Reading an antibody interface with a bacterial toxin

The starting design is an antibody Fv set against a bacterial toxin, or possibly one domain of it.

Target: MHEWDYAFDPNKNAWLIRERGVSFEQIIALIEDGYLIQVLEHHDRKRYPNQLLYEVDVNGYVYVVPVVRVDQTLFLKTIYPSRKATRNRMKGRTS

Starting design: VH: EVQLVESGGGLVQPGGSLRLSCAASGYLIELEPVHWVRQAPGKGLEWVARVKGRSGSTSYNQKFKGRFTLSVDNSKNTAYLQMNSLRAEDTAVYYCARLPVPWWGQGTLVTVSS VL: DIQMTQSPSSLSASVGDRVTITCRSSQSLTSEFGYERLHWYQQKPGKAPKLLIYTASNLGSGVPSRFSGSGSGTDFTLTISSLQPEDFATYFCSQYPSETGTFGQGTKVEIK

The predicted pose of the binder on its target:
């Protein structure tokens, strides 16, 4: 049983599968399996005051997943790769 | 920067009790489970238990069932391992950790001896 | 519960040698999305374990490329292609997640 209730737009999910080869279901499995690396506040808090950025390790590459939390529900907005976050993870997670 | 810091270890007589703390910083323990892993001198790693920070849900290695209890205080971003009825074979370094993408604490030594 | 059997329990090798350690699980560790729930840790005396390989084959951050992992399902291998003096350590395989986390017994690698 998941720690959180997850929600997402099925149409966005279909787009992500087609265009980026990733799915929200895959991301959820990875989060629940312990591959959530870091949670950051959205850098544009004025435009997105309620969004957190989940950094998730997907087979060695870091993807950013903007998330809106409402009580026990996490709404996953999209999934995009991050070259910067991947580089930072490879450099020195152990220090 | 993520850090986990264990505390509360020490010398205790057989039958005694200790409470270990695992204070986290750089991430919220309600997001990922906290694990306890121990290592007796000269021995391998032994998984003890994990607690999920949001729900408080626990899972224990059968070996420790009934003697060890985990809890969390999300307001302090801290997990606790309550150890009761301690035996000499519980002597070990106790680590708290996030797994499998790990942040390990430095460990706290528990010595159970007369 | 899942049992993890690691071999050998110890080995002695020279700098530059190729070293291979195996890990077998009592159940398949393959997730529904195809990644392996099998990880390798290195531990030096007096130190906390350090992640080497996660998901069977992905290098942990800062881990030298002489380390590699392979395998799937129930049979996994850690390889050190050219052993270095700093590789003297104990190596553990581990499976996660399950209801209980499980570690192999460990393999102690000694430099001749």
């Amino acid at each position: 049983m998941h720690e959180w209730d997850y929600a997402f737009d099925p149409n966005k999910n279909a787009w992500l599968i087609r265009e980026r080869g990733v799915s929200f279901e895959q991301i959820i499995a990875l989060i629940e399996d312990g591959y959530l690396i870091q949670v950051l506040e959205h850098h544009d808090r004025k435009r997105y005051p309620n969004q957190l950025l989940y950094e998730v390790d997907v087979n060695g590459y870091v993807y950013v997943v903007p998330v809106v939390r409402v009580d026990q529900t996490l709404f996953l907005k999209t999934i995009y790769p991050s070259r910067k976050a991947t580089r930072n993870r490879m450099k020195g997670r152990t220090s | 920067e993520v850090q986990l810091v264990e505390s509360g270890g020490g010398l205790v007589q057989p039958g005694g009790s200790l409470r270990l703390s695992c204070a986290a910083s750089g991430y919220l323990i309600e997001l990922e489970p906290v694990h306890w892993v121990r290592q007796a001198p000269g021995k391998g790693l032994e998984w003890v238990a994990r607690v999920k920070g949001r729900s408080g849900s626990t899972s224990y290695n059968q070996k420790f069932k009934g003697r060890f209890t985990l809890s969390v205080d999300n307001s302090k971003n801290t997990a606790y391992l309550q150890m009761n009825s301690l035996r000499a074979e519980d002597t070990a370094v106790y680590y708290c950790a996030r797994l499998p993408v790990p942040w390990w604490g430095q460990g706290t030594l528990v010595t159970v001896s007369s | 519960d899942i049992q993890m059997t690691q071999s050998p329990s110890s080995l002695s090798a020279s700098v530059g040698d190729r070293v291979t350690i195996t890990c077998r699980s009592s159940q398949s560790l393959t997730s529904e999305f195809g990644y392996e729930r099998l990880h390798w840790y290195q531990q030096k005396p007096g130190k906390a374990p350090k992640l080497l390989i996660y998901t069977a084959s992905n290098l942990g951050s800062g881990v030298p490329s002489r380390f590699s992992g392979s395998g799937s399902g129930t049979d996994f291998t850690l390889t050190i292609s050219s052993l270095q003096p700093e590789d003297f350590a104990t190596y553990f395989c581990s499976q996660y997640p399950s209801e209980t986390g499980t570690f192999g017994q460990g393999t102690k690698v000694e430099i001749k």

H: and L: mark the antibody's heavy and light chains, and unprefixed residues belong to the target. Numbering runs sequentially along each chain. All structures and binding changes here are computed predictions, not measurements.

The heavy chain lies along Gly34 to Val39 and reaches Glu3, Trp4 and Arg69. The light chain covers the helix from Glu25 to Asp33 and extends to Asp57, Asn59 and Arg89. Each step is compared with the reference, the best design so far.

1. Problem: Should we expect H:Gly53 to Thr, L:Arg37 to Glu and L:Tyr96 to Asp to boost binding? Solution: No, expect a large decline. The model finds no reliable pose. L:Arg37 forms a salt bridge with Asp33 in the reference, and L:Tyr96 grazes the same residue. Placing acids beside that acid plausibly causes repulsion, though the three mutations are not separated here.

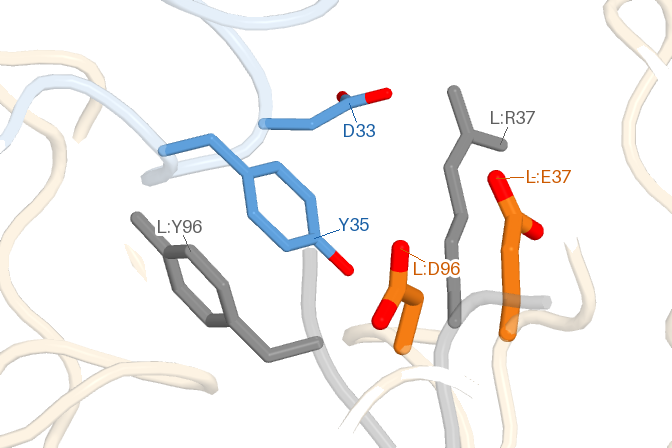
L:Arg37 to Glu and L:Tyr96 to Asp near Asp33 and Tyr35, with old side chains gray, new ones orange and target residues blue. The close-ups each come from a single predicted structure, whose polar contacts are dashed; the description keeps to bonds found in a majority of the models.

2. Problem: Is binding enhanced by H:Gly53 to Ala, L:Tyr54 to Phe and L:Ser61 to Tyr? Solution: No, it is predicted to be greatly diminished. L:Phe54 still rests on Asp57 but lacks the hydroxyl that bonded to it. L:Tyr61 lies against Arg89 and Lys91, giving up serine's hydrogen bonds to the Arg89 and Arg93 backbone. H:Ala53, like glycine, only brushes Glu3. The lost bonds may explain the decline.

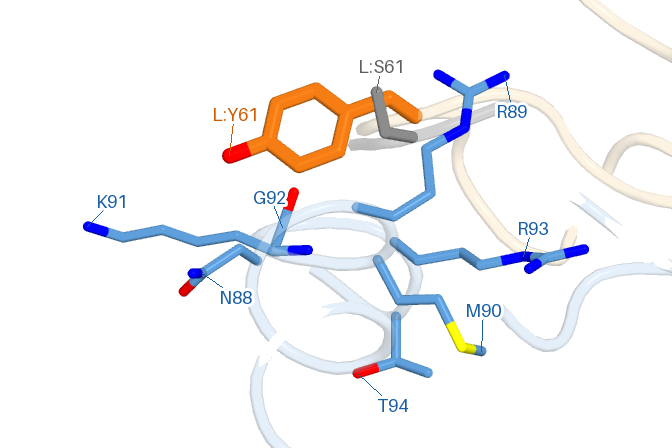
L:Ser61 to Tyr beside the stretch from Asn88 to Thr94.

3. Problem: Does L:Pro97 to Ser leave binding unchanged? Solution: No, predicted binding goes up. Serine touches Asp33 less than proline does, but L:Arg37 now packs against Asp33, L:Tyr35 meets the target's Tyr35, and H:Lys52 pairs with Glu32. A more flexible loop may let the neighbours settle. This becomes the reference.

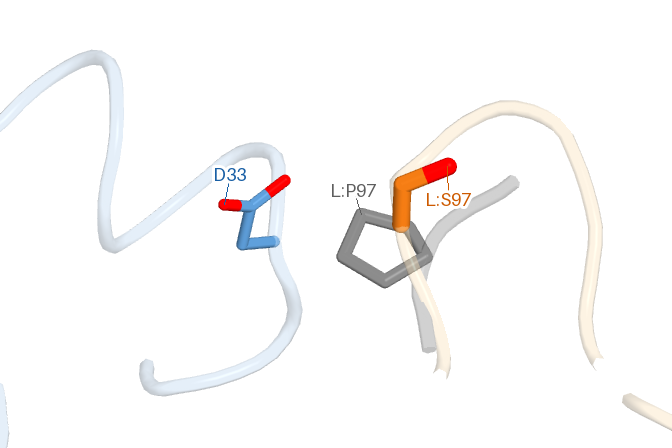
L:Pro97 to Ser beside Asp33.

4. Problem: Should we expect H:Lys52 to Phe to boost binding? Solution: No, expect a steep decline. The ring keeps lysine's contact with Glu3 but cannot replace its salt bridge to Glu32. H:Val101 also loses Tyr35, and L:Ser61 its bond to Arg89. In this setting, the acidic patch seems to need the positive charge.

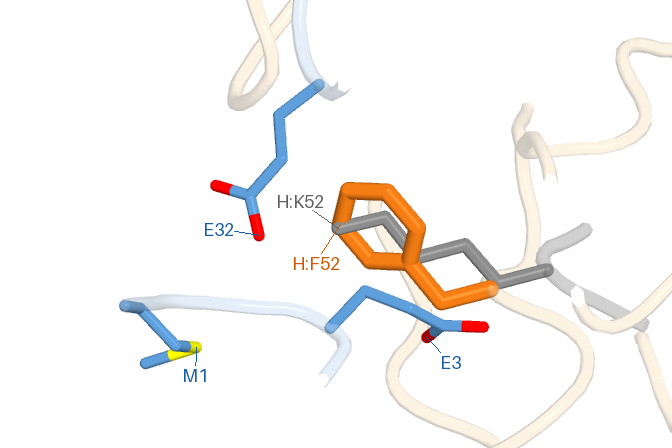
H:Lys52 to Phe near Met1, Glu3 and Glu32.

5. Problem: Is binding enhanced by H:Leu31 to Phe, H:Val101 to Leu and H:Pro102 to Val? Solution: Yes, the model predicts it is. Where leucine meets Val39, H:Phe31 also reaches Leu52 and Tyr54, a hydrophobic patch suited to a ring. H:Leu101 stays on Tyr35, H:102 has no steady contact either way, and H:Arg54 leaves Gln72. All three mutations enter the reference and share the credit.

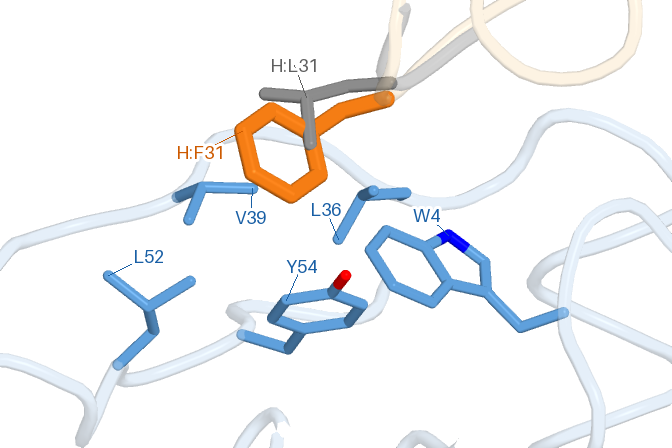
H:Leu31 to Phe among Trp4, Leu36, Val39, Leu52 and Tyr54.

6. Problem: Does H:Phe31 to Thr leave binding unchanged? Solution: No, predicted binding goes down. Threonine only skims Leu36 and Val39 and no longer reaches Leu52 or Tyr54. This single mutation suggests that the patch rewards a large nonpolar side chain.

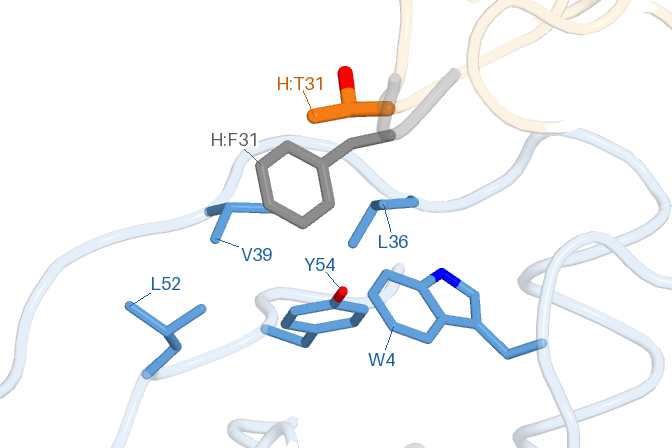
H:Phe31 to Thr beside Val39, Leu52 and Tyr54.

7. Problem: Should we expect H:Leu101 to Ser and L:Tyr35 to Asn to boost binding? Solution: No, expect a sharp decline. Both original residues pack against the target's Tyr35, and L:Tyr35 also covers Leu30 and bonds to Asp33. Their small polar replacements make only glancing contacts. New contacts elsewhere with Met90, Gly60 and Arg89 apparently cannot offset the lost packing.

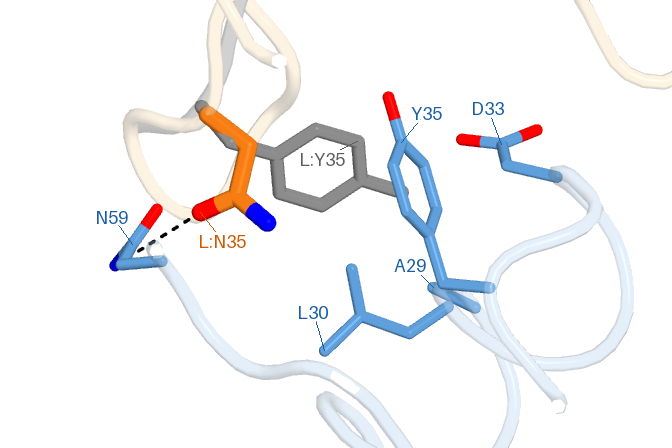
L:Tyr35 to Asn near Leu30, Asp33, Tyr35 and Asn59.

8. Problem: Is binding enhanced by H:Arg98 to Lys, L:Arg37 to Phe and L:Tyr54 to Phe? Solution: No, it is predicted to be greatly diminished, and no dependable pose emerges. The original side chains bond to the Leu36 and Ile37 backbone, Asp33 and Asp57, respectively. Phenylalanine cannot make such bonds, and lysine offers fewer donors than arginine. Any of these changes could contribute.

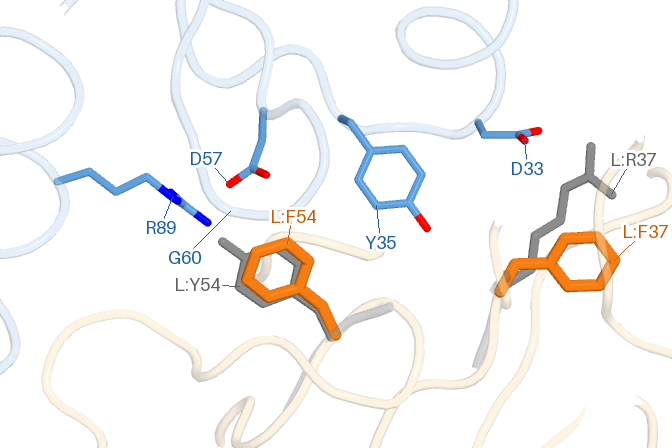
L:Tyr54 to Phe and L:Arg37 to Phe, laid onto the reference pose near Asp33, Tyr35 and Asp57.

9. Problem: Does pairing L:Tyr35 to Trp with L:Ser98 to Tyr leave binding unchanged? Solution: No, predicted binding goes down. Tryptophan keeps the packing and adds Ala29, while L:Tyr98 stays on Glu32 and reaches Met1. Both positions, however, lose their hydrogen bonds to Asp33, which may outweigh the extra surface.

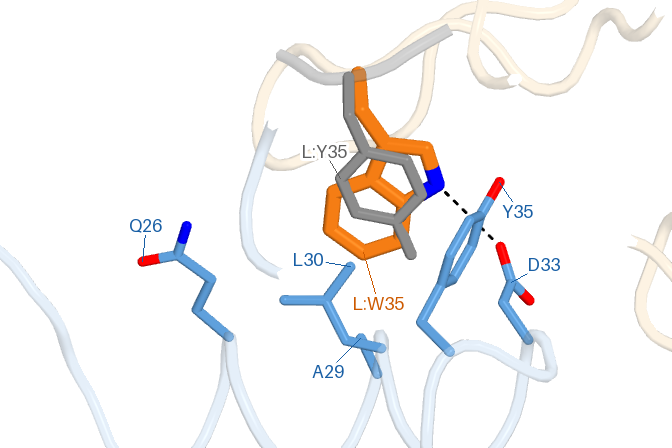
L:Tyr35 to Trp beside Ala29, Leu30, Asp33 and Tyr35.

10. Problem: Should we expect L:Tyr96 to Asp, on its own, to boost binding? Solution: No, expect a large decline. A ring resting on Asp33 gives way to a like charge that hardly reaches it. L:Tyr35, L:His39 and L:Ser98 lose contacts with Asp33, Tyr35 and Glu32, respectively. Repulsion and lost packing are likely causes, and may also contribute to step 1.

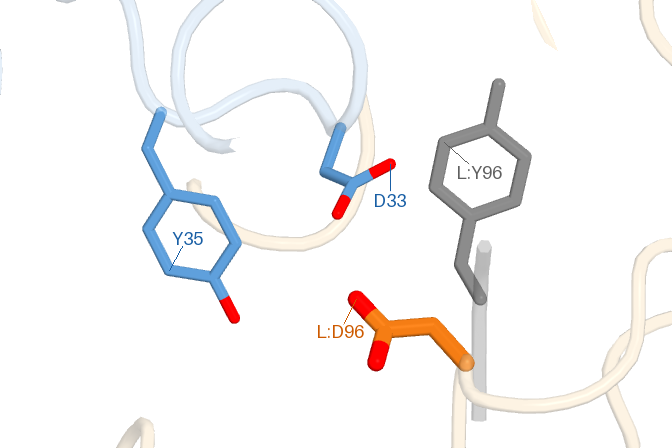
L:Tyr96 to Asp near Asp33 and Tyr35.

11. Problem: Is binding enhanced by H:Glu32 to Phe and H:Val102 to Gly? Solution: Yes, it is predicted to be enhanced. Glutamate touches Gly34 and Leu36, whereas the ring lies along Leu36, Ile37, Gln38 and Val39. Covering this largely nonpolar stretch may repay the hydrogen bonds that H:Glu32 and H:Arg98 lose to the Leu36 backbone. H:102 still has no steady contact, but could affect loop shape. Both mutations join the reference.

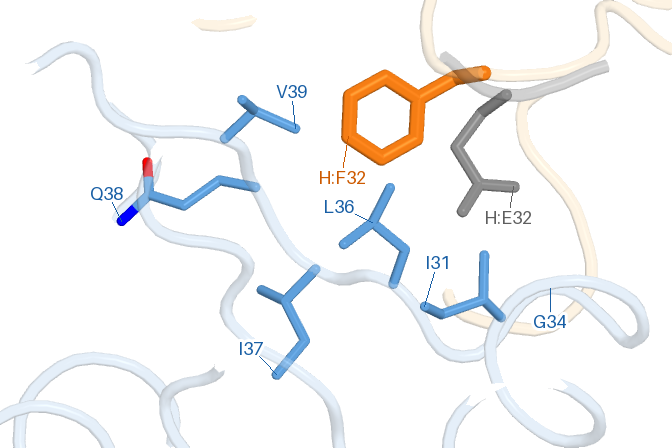
H:Glu32 to Phe along Gly34 and Leu36 to Val39.

12. Problem: Do H:Ile29 to Phe, H:Pro33 to Lys and H:Lys52 to Phe leave binding unchanged? Solution: No, predicted binding goes up. H:Phe52 gives up the Glu32 salt bridge and a bond to Met1, but packs against Glu3 and Trp4. Unlike proline, H:Lys33 reaches Glu3 and bonds to the Glu32 backbone, perhaps supplying the charge missing in step 4. H:Phe29 makes no steady contact. Elsewhere, H:Leu28 gains Val39 and Glu41 and H:Phe31 gains Trp4, while H:Arg54 and H:Ser55 lose hydrogen bonds. The trio becomes the reference.

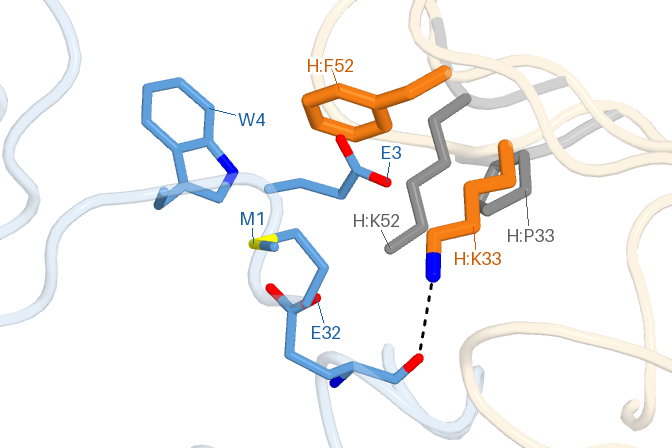
H:Lys52 to Phe and H:Pro33 to Lys near Met1, Glu3, Trp4 and Glu32.

13. Problem: Should we expect H:Ser55 to Asp to boost binding? Solution: No, expect essentially no change. Serine only grazes Glu3, and aspartate makes no steady contact. Glu3 gains a salt bridge with H:Lys33 while losing its bonds to H:Arg50 and H:Ser57, an exchange that may roughly balance. The reference stays.

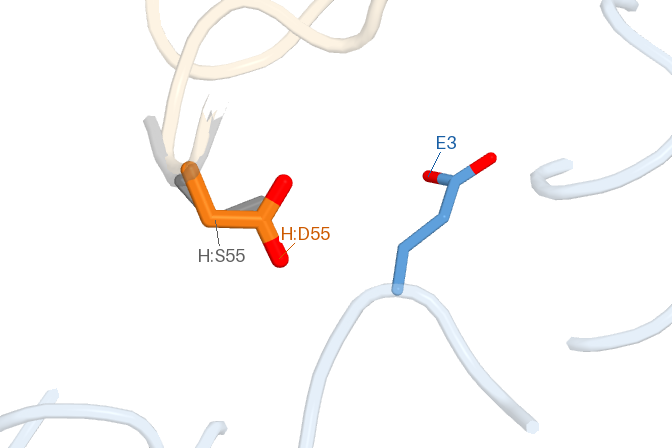
H:Ser55 to Asp near Glu3.

14. Problem: Is binding enhanced by H:Leu28 to Phe? Solution: No, it is predicted to be essentially unaltered. The ring keeps Val39 and Glu41 and adds Leu40, but extra bulk seems to buy little here. Leucine is retained.

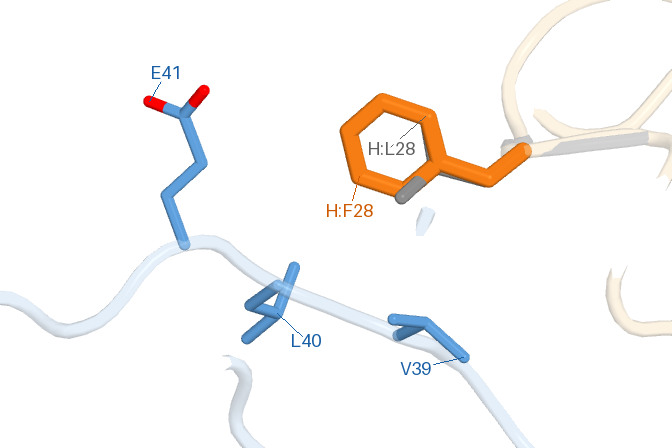
H:Leu28 to Phe beside Val39, Leu40 and Glu41.

15. Problem: Does H:Arg98 to Trp leave binding unchanged? Solution: No, predicted binding falls steeply. Arginine bonds to the Leu36 and Ile37 backbone, while tryptophan finds no steady contact. H:Tyr27 picks up Gln38 as H:Phe32 loses it. Arginine's reach and hydrogen-bond donors appear important, consistent with step 8.

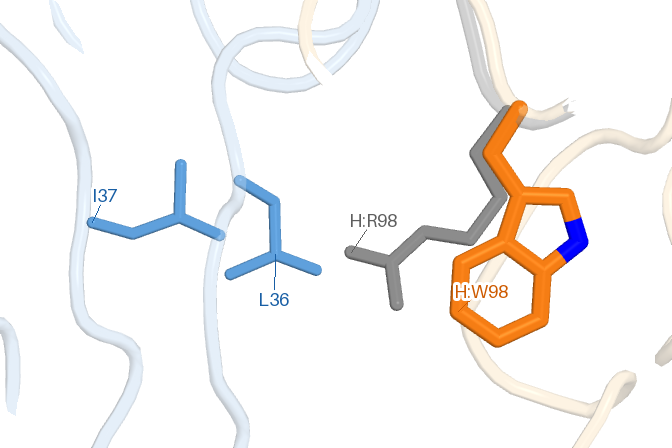
H:Arg98 to Trp near Leu36 and Ile37.

16. Problem: Should we expect H:Leu28 to Val, L:Tyr35 to Phe and L:Tyr54 to His to boost binding? Solution: No, expect about the same binding. H:Val28 keeps Glu41 but loses Val39. L:Phe35 drops the hydrogen bonds to Ala29 and Asp33 yet packs against Ala29, Leu30 and Tyr35, so the ring may matter more than the hydroxyl. L:His54 preserves the bond to Asp57. The reference stays.

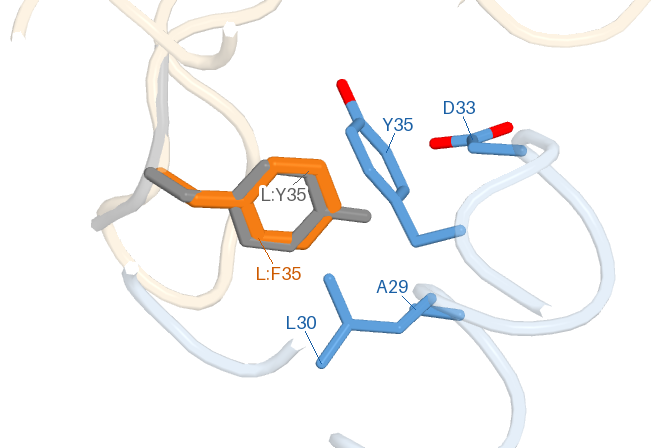
L:Tyr35 to Phe beside Ala29, Leu30, Asp33 and Tyr35.

17. Problem: Is binding enhanced by L:Arg37 to Leu and L:Tyr54 to Trp? Solution: No, it is predicted to be greatly diminished. Leucine touches Asp33 but forms no salt bridge, and L:Tyr35 and L:Tyr96 lose their packing there. Tryptophan spreads over Tyr35 and Asp57 to Gly60 without bonding to Asp57. Broader contact apparently cannot replace these polar pairings.

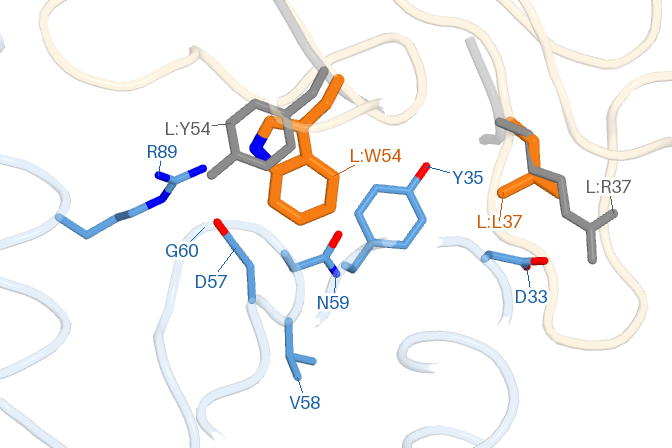
L:Tyr54 to Trp and L:Arg37 to Leu near Asp33, Tyr35 and Asp57 to Gly60.

The best design is the reference from step 12, which carries the mutations from steps 3, 5, 11 and 12 and is predicted to bind far better than the start.

Final design: VH: EVQLVESGGGLVQPGGSLRLSCAASGYLFEFFKVHWVRQAPGKGLEWVARVFGRSGSTSYNQKFKGRFTLSVDNSKNTAYLQMNSLRAEDTAVYYCARLPLGWWGQGTLVTVSS VL: DIQMTQSPSSLSASVGDRVTITCRSSQSLTSEFGYERLHWYQQKPGKAPKLLIYTASNLGSGVPSRFSGSGSGTDFTLTISSLQPEDFATYFCSQYSSETGTFGQGTKVEIK

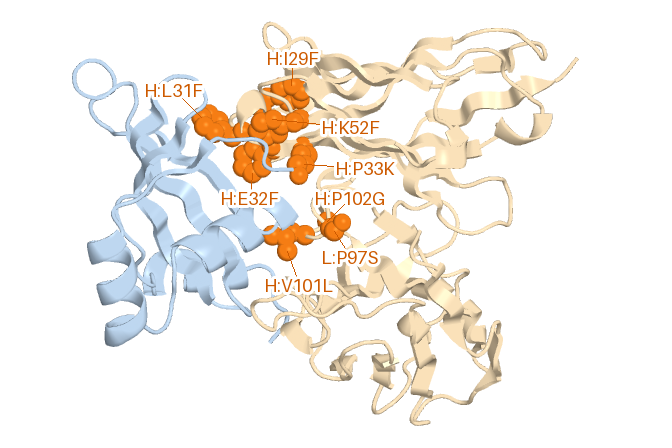
The final complex, with the target pale blue, the binder pale orange and side chains that differ from the start as orange spheres.

What does this target want? The predictions favor large nonpolar side chains on its hydrophobic surfaces: H:Phe31 against Trp4, Val39, Leu52 and Tyr54, H:Phe32 along Leu36 to Val39, and H:Leu101 with a ring at L:35 around Tyr35. They also favor well-placed polar partners: H:Arg98 for the Leu36 and Ile37 backbone, L:Arg37 for Asp33, and tyrosine or histidine at L:54 for Asp57. L:Tyr96 and the flexible L:Ser97 suit the region beside Asp33. H:Phe52 is favored only in a combination that keeps a lysine near Glu3 and Glu32, while H:28 and H:55 tolerate the changes tried.

The predictions argue against acids beside Asp33, small polar residues on the hydrophobic patches, and bulk gained at the cost of the arginines' bonds or the bond to Asp57. Several of these preferences rest on grouped mutations, so their individual contributions remain uncertain.